User: A valine on a β-strand marks this site on thiamine diphosphokinase from Alphaproteobacteria. How does my helical minibinder meet it?

Target: MIVHVNEPVTLIGGAAVTKARINRAVALAPGVVAADGGADAALDHGVTPDAVIGDFDSISPEALDSIPGDRLHRIEEQESTDFDKCLRSIRAPLVIGIGFSGDRLDHALAAYNTLVRMPGRRCILLGAEELVFLAPPSLSLDLEAGTRVSLFPMGAVEGVSDGLEWPINGLNFSPDGRVGTSNAATGTVHMSVTAPKMLVILPEHTLEAVVRALLTTTGLWPGE

Starting binder: MSELERIEEFMEEAGVSEDSIDDIMAEVEFYEKIKAFGDSEIVEIALKNVAANIARLIERAVEEGELTEEEGEELEELVEEFEAE

This is the structural model for those sequences.
Amino acid sequence: MIVHVNEPVTLIGGAAVTKARINRAVALAPGVVAADGGADAALDHGVTPDAVIGDFDSISPEALDSIPGDRLHRIEEQESTDFDKCLRSIRAPLVIGIGFSGDRLDHALAAYNTLVRMPGRRCILLGAEELVFLAPPSLSLDLEAGTRVSLFPMGAVEGVSDGLEWPINGLNFSPDGRVGTSNAATGTVHMSVTAPKMLVILPEHTLEAVVRALLTTTGLWPGE
Amino acid sequence: MSELERIEEFMEEAGVSEDSIDDIMAEVEFYEKIKAFGDSEIVEIALKNVAANIARLIERAVEEGELTEEEGEELEELVEEFEAE
Repeated sequence: MIVHVNEPVTLIGGAAVTKARINRAVALAPGVVAADGGADAALDHGVTPDAVIGDFDSISPEALDSIPGDRLHRIEEQESTDFDKCLRSIRAPLVIGIGFSGDRLDHALAAYNTLVRMPGRRCILLGAEELVFLAPPSLSLDLEAGTRVSLFPMGAVEGVSDGLEWPINGLNFSPDGRVGTSNAATGTVHMSVTAPKMLVILPEHTLEAVVRALLTTTGLWPGE
Repeated sequence: MSELERIEEFMEEAGVSEDSIDDIMAEVEFYEKIKAFGDSEIVEIALKNVAANIARLIERAVEEGELTEEEGEELEELVEEFEAE
């Protein structure tokens, strides 16, 4: 474990991010880790990462020279993404990932795959329009009525809910069958799911509510 | 008075913060609603998941000094009694 902290961590990836999104994430998650070329984005916005993790194929020489060497952690494995390398190397109460979407679709899909493969990690992927996280076993979210809630299964999963316009009770979700996109909150959303396979997709403005819910009201999937 | 009201009053009398009371009561109310969905394996899994959340929230309230360990144990017993209904 390269990073082991008791505070939330902002993980900065190589896709384009705005200063506003960095500042918002860091305000909620003050530890800073950069995934390879994400170090350049952090430095460009006046933030020196506490750690840089990756194979270092996209970080600039200038960034490498300006970051203390004891903060640089090379992982040269070619079969995993930088997001995978970073997420498995961080132990924190929560990770907010920025810069992992909005560039290439395949990179975004790989990040969502990693969330499902590491169900013991609390991680929110924050994009420009939406955020994504893996549903914990039970979840309670204070959302305004009418807030879009999209549920996307990455494997076979069922559950129960309250506070959704379209209840999930009695439905069998699968990635090649029934999905739960374009649902909506009717107020506070409660749900419990049977397996670590359901992605929750919400508007980016709900970030603070999601952070509070994941830090205060949810458990972890058993195991790792 | 209902089991839910007893749980809430216990926390108020113990001096638990409004935020913690709201968090715990939201889970207790969801537990009650899940019980009304019927008897199924999915419902049983959901009830266990929510009960674990309630237990975690009580433990957190003890860790943060909102409850003594004895008060935490008493609240857990009151919740277990409610859950057994």

Reply: The binder's second helix covers that valine, Val160, while its third reaches the target's Pro137 and the stretch from Leu215 to Gly219. All structures and effects on binding here are computed, not measured. Each candidate makes swaps in the template, the best design so far.

User: What about tyrosine in place of Ala26, serine in place of Phe30 and histidine in place of Arg60?

Reply: Ala26 grazes target His190, Phe30 lies across target Val160, Ser161, Asp162, His190 and Met191, and Arg60 holds target Leu215 and Thr216. The predicted effect is strongly negative, with no reliable placement of the binder. Losing the broad phenylalanine contact may matter, but the swaps cannot be separated.

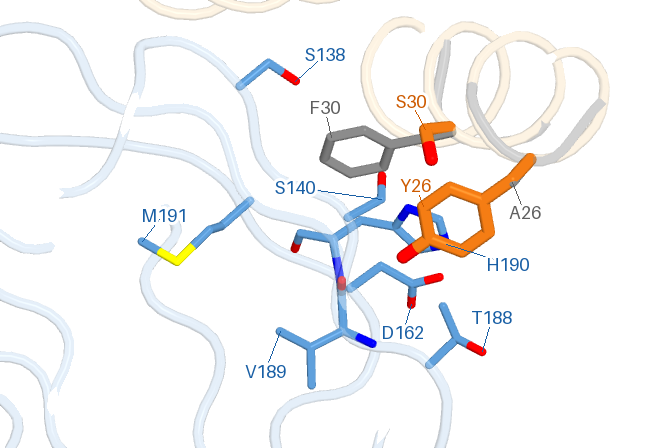
Serine in place of Phe30 and tyrosine in place of Ala26, overlaid on the template's pose near target Asp162, His190 and Met191, with old side chains gray, new ones orange and target residues blue. Throughout, dashed lines are the polar contacts of just the one model drawn; a bond that most other predictions lack is treated as absent in the text.

User: And arginine in place of Glu41?

Reply: Glu41, on the third helix, has no consistent target contact. The predicted effect is positive, making this the template. Arginine finds no steady partner here either, so contacts do not explain the gain.

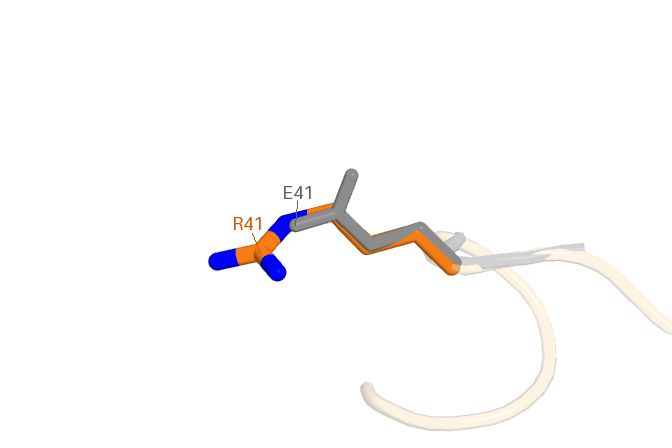
Arginine in place of Glu41, with no target residue close enough to draw.

User: How does phenylalanine in place of Asn49 fare?

Reply: Asn49, on the third helix, hydrogen-bonds to target Ser192 and the backbone of Pro137 and Val193. This swap has a strongly negative predicted effect. The ring rests against target Pro137, Trp221 and Pro222, which probably cannot repay the lost hydrogen bonds.

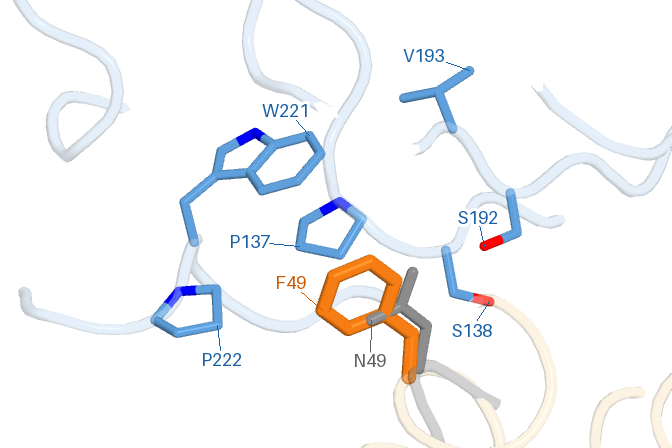
Phenylalanine in place of Asn49, near target Pro137, Ser192, Trp221 and Pro222.

User: Suppose a candidate has valine in place of Phe37, aspartate in place of Asn49 and alanine in place of Val50?

Reply: Phe37 touches target Val160 and Asn169, Asn49 makes those hydrogen bonds, and Val50 skims target Ser138. The prediction is strongly negative, and no convincing complex forms. Aspartate cannot donate hydrogen bonds as asparagine does, one possible cause among the swaps.

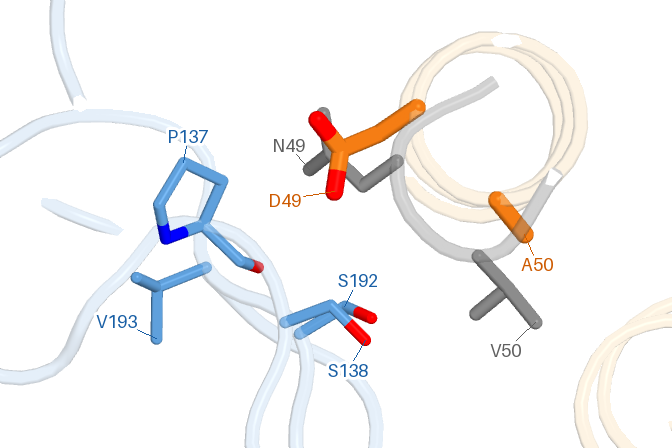
Aspartate in place of Asn49 and alanine in place of Val50, near target Pro137, Ser138 and Ser192.

User: What does isoleucine in place of Asn53 do?

Reply: Asn53 hydrogen-bonds to the target backbone at Thr217 and Gly219. The predicted effect is negative. Isoleucine leans on target Ser138 and Thr218, but this loop seems to prefer asparagine's small polar amide.

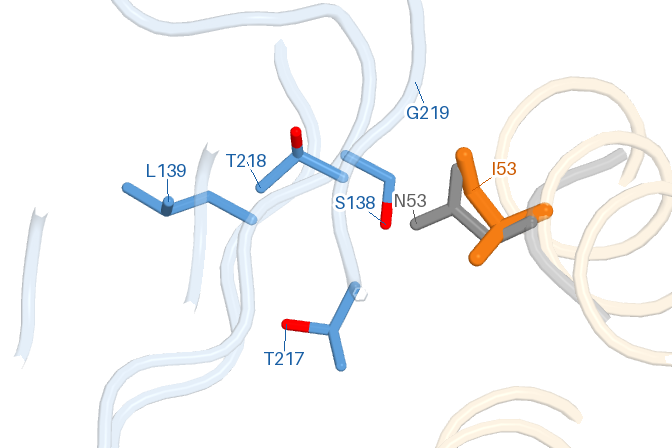
Isoleucine in place of Asn53, near target Ser138 and Thr217 to Gly219.

User: And glutamine in place of Ala46?

Reply: Ala46 lightly touches target Val160 and Ser192. Here the predicted effect is strongly negative, leaving the binder's position uncertain. A longer side chain may disturb how the third helix sits against the strands.

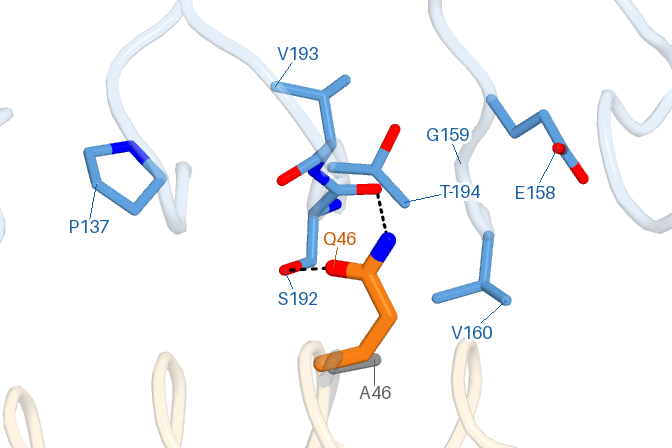
Glutamine in place of Ala46, near target Val160, Ser192 and Val193.

User: Consider serine in place of Glu27, methionine in place of Asn49 and threonine in place of Arg56.

Reply: Glu27 hydrogen-bonds to target Ser140, Asn49 links target Pro137, Ser192 and Val193, and Arg56 bonds to the target backbone at Thr217 and Thr218. Together the swaps have a strongly negative predicted effect. No dependable arrangement emerges, perhaps because several polar contacts change at once.

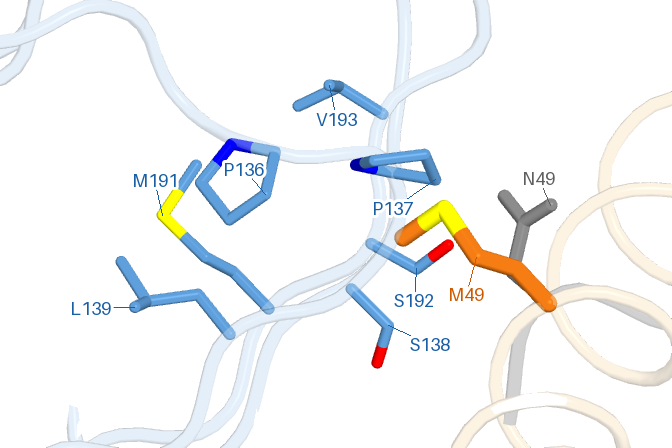
Methionine in place of Asn49, overlaid on the template's pose near target Pro137, Ser192 and Val193.

User: What about arginine in place of Phe30?

Reply: In this template the ring covers target Ser161, Asp162, His190 and Met191. The predicted effect is strongly negative, without a trustworthy complex. Despite the acidic Asp162, this patch apparently favors a flat, nonpolar side chain.

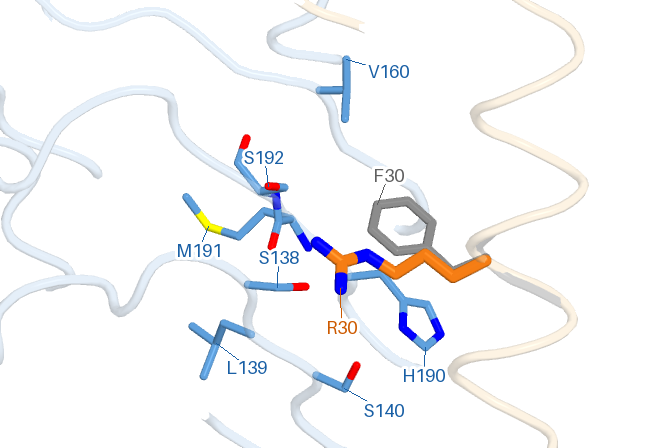
Arginine in place of Phe30, overlaid on the template's pose near target Val160, His190 and Met191.

User: How about arginine in place of Glu27, aspartate in place of Asn49 and methionine in place of Arg56?

Reply: The original residues bond to target Ser140, the Pro137 and Ser192 region, and the Thr218 loop, respectively. The prediction comes out strongly negative, with the binder's placement unresolved. Losing Asn49 is a plausible cause, though not isolated here.

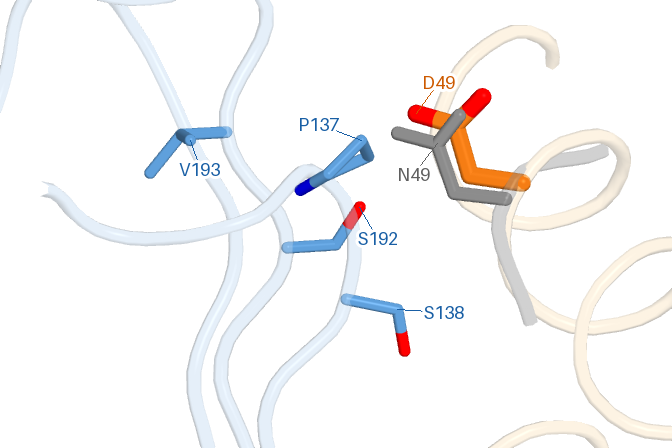
Aspartate in place of Asn49, near target Pro137, Ser192 and Val193.

User: And glutamate in place of Asp19?

Reply: Asp19, on the second helix, just reaches target Arg212. The predicted effect is neutral, so the template stays. The longer glutamate forms a salt bridge with Arg212, but such a pair may gain little over contact with water.

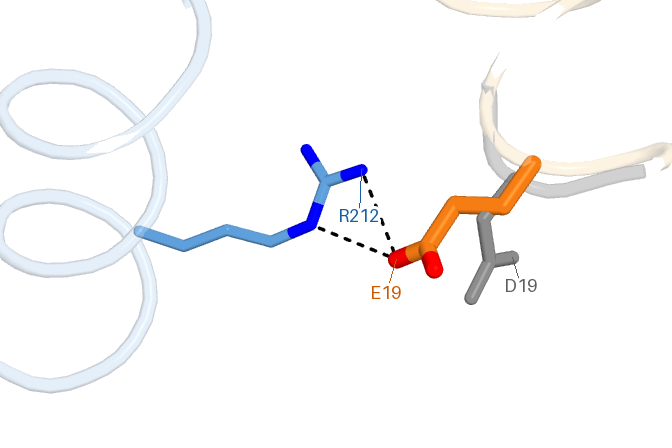
Glutamate in place of Asp19, beside target Arg212.

User: What if that swap joins tryptophan in place of Ala46 and serine in place of Asn49?

Reply: Asp19 brushes target Arg212, Ala46 skims target Val160 and Ser192, and Asn49 supplies its hydrogen bonds. This candidate's predicted effect is strongly negative, with no settled binding geometry. Tryptophan may be too bulky, and serine too short to reach asparagine's partners.

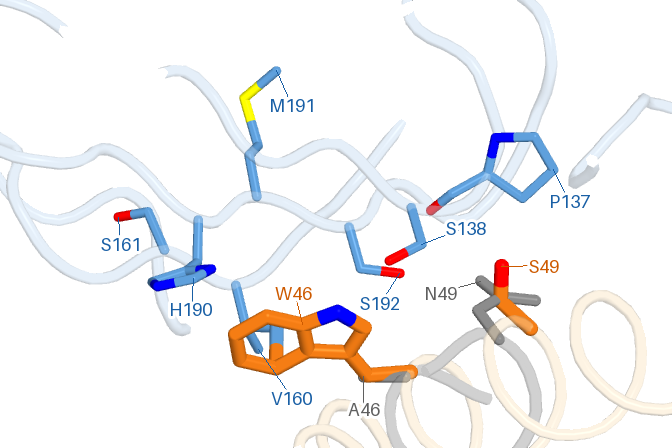
Tryptophan in place of Ala46 and serine in place of Asn49, near target Pro137, Val160 and Ser192.

User: Consider glycine in place of Ala26, leucine in place of Phe37 and valine in place of Ile42.

Reply: Ala26 grazes target His190, Phe37 meets target Val160 and Asn169, and Ile42 rests on target Glu158, Gly159 and Thr194. The predicted effect is positive, and all three swaps enter the template. Gly26 and Val42 keep the same partners, Leu37 keeps Val160, and binder Phe30 regains contact with Val160. Smaller side chains may let the helices settle better, though no single swap can take the credit.

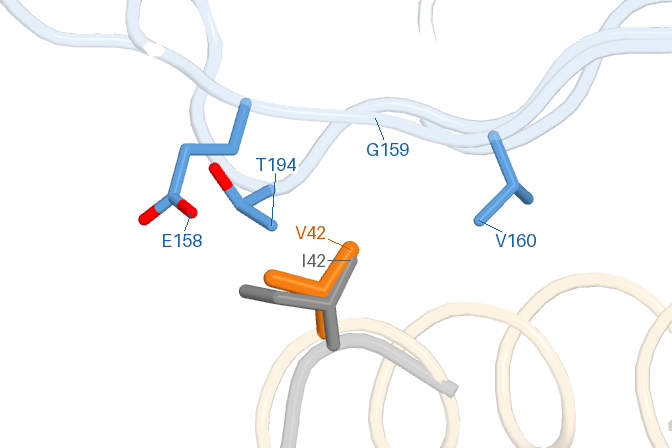
Valine in place of Ile42, near target Glu158, Gly159 and Thr194.

User: What does glycine in place of Arg56 do?

Reply: Arg56 now bonds to the target backbone at Thr216 and Thr218, and lies near the similarly charged target Arg122. The swap's predicted effect is positive, so it is carried forward. Glycine hardly touches Thr218, and binder Asn53 loses its bond to target Thr217. However, binder Asp23 gains contact with target Thr216, and binder Glu27 bonds to target Ser138 and His190. Relief of charge repulsion or crowding may explain the gain.

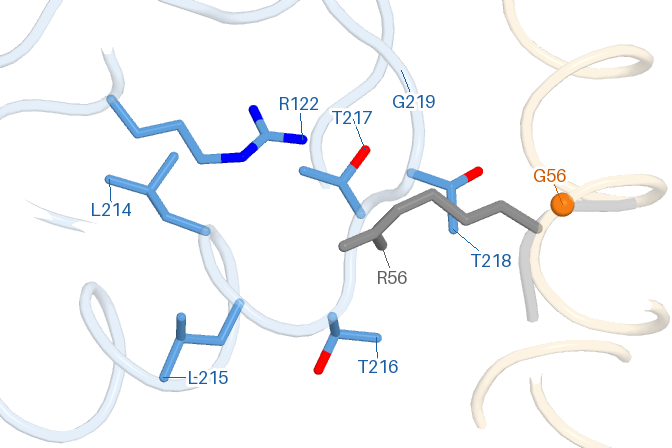
Glycine in place of Arg56, near target Arg122, Thr216 and Thr218.

User: And lysine in place of Glu3, lysine in place of Asp23 and alanine in place of Asn53?

Reply: Glu3, on the first helix, has no regular partner, Asp23 touches target Thr216, and Asn53 now hydrogen-bonds to target Thr218. The predicted effect is negative. Neither lysine holds a target contact, alanine only brushes target Ser138 and Thr218, and binder Glu27 loses its new bonds. These losses probably add up.

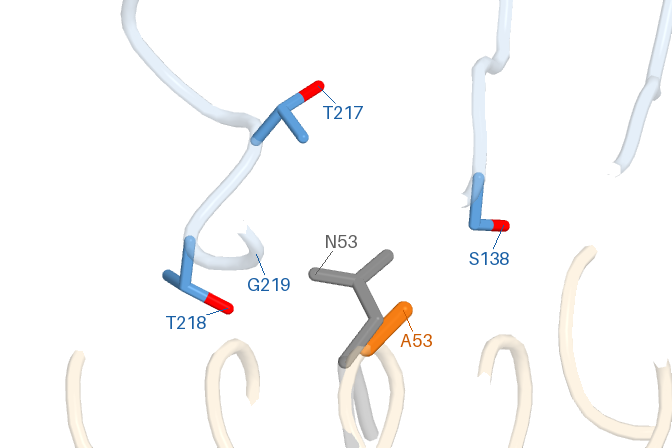
Alanine in place of Asn53, near target Ser138 and Thr218.

User: How does phenylalanine in place of Arg60 fare?

Reply: Arg60 hydrogen-bonds to the backbone of Leu215 and Thr216, at the end of a target helix. A strongly negative effect is predicted. The ring makes no lasting contact, and binder Asp23 and Leu57 both lose target Thr216. Arginine likely secures this end by donating bonds to backbone carbonyls, which phenylalanine cannot do.

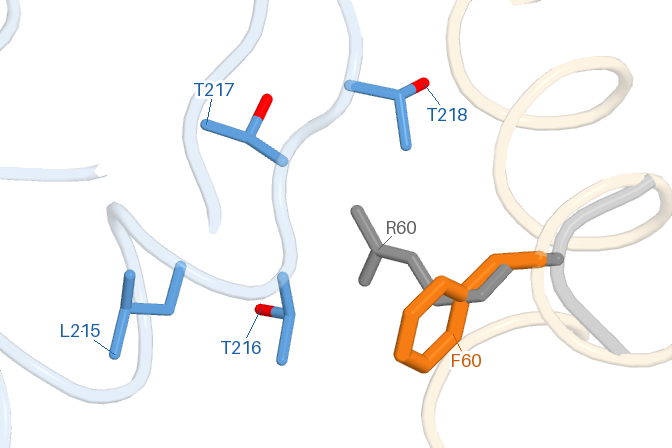
Phenylalanine in place of Arg60, near target Leu215 and Thr216.

User: What about leucine in place of Ile34?

Reply: Ile34 sits against target Val160. The predicted effect is negligible, and the template keeps isoleucine. Leucine touches the same valine, although binder Ala46 no longer does, suggesting that either hydrophobic shape serves.

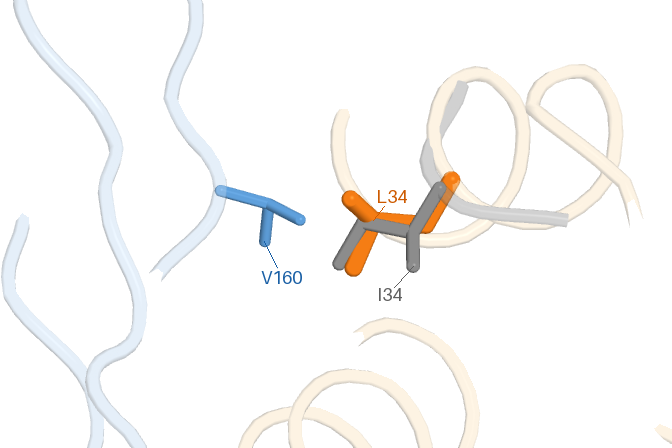
Leucine in place of Ile34, beside target Val160.

User: And arginine in place of Lys33, glutamine in place of Ala46 and arginine in place of Asn53?

Reply: Lys33 forms a salt bridge with target Asp162, Ala46 rests on target Val160, and Asn53 bonds to target Thr218. For this candidate the predicted effect is strongly negative. Arg33 keeps the bridge, Gln46 bonds to target Ser192 and Val193, and Arg53 bonds to target Thr217. Yet binder Asp23, Glu27 and Leu37 lose contacts, so the larger side chains may gain theirs at the expense of the overall fit.

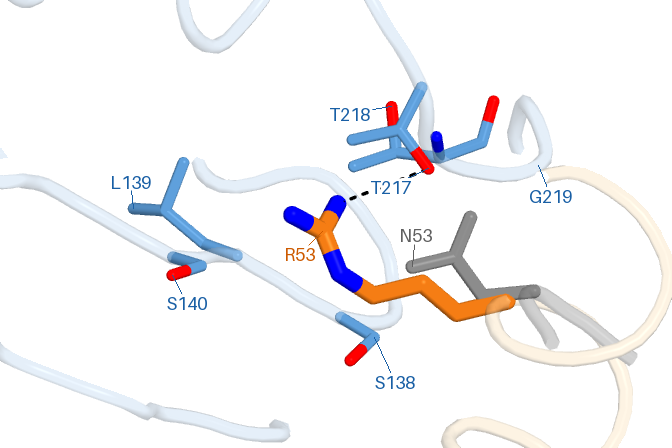
Arginine in place of Asn53, near target Ser138, Thr217 and Thr218.

User: Which design is best overall, and what does this target want?

Reply: The best carries Gly26, Leu37, Arg41, Val42 and Gly56. Against the start, the predicted effect is strongly positive. Its interface is confidently modelled and includes a salt bridge from Arg41 to target Glu158.

Final binder: MSELERIEEFMEEAGVSEDSIDDIMGEVEFYEKIKALGDSRVVEIALKNVAANIAGLIERAVEEGELTEEEGEELEELVEEFEAE

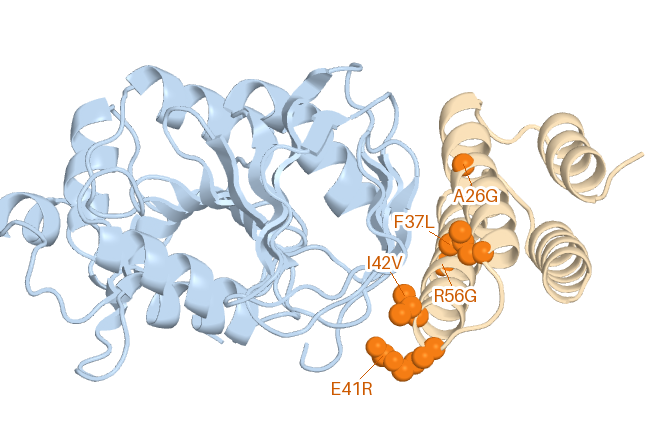
The whole final complex, with the target pale blue, the binder pale orange and side chains that differ from the start as orange spheres.

The predictions favor a nonpolar cover over target Val160 and the neighboring strand: an aromatic ring at binder position 30, isoleucine or leucine at 34, and a small alanine at 46. Gly26, Leu37 and Val42 are supported only as a set. Alongside, they favor side chains that hydrogen-bond to the target backbone, namely binder Asn49, Asn53 and Arg60. Arginine is preferred to glutamate at 41, and glycine to arginine at 56, near target Arg122. They disfavor replacing Phe30 or Asn49, adding bulk at 46, and trading the hydrogen bonds at 49, 53 or 60 for hydrophobic side chains.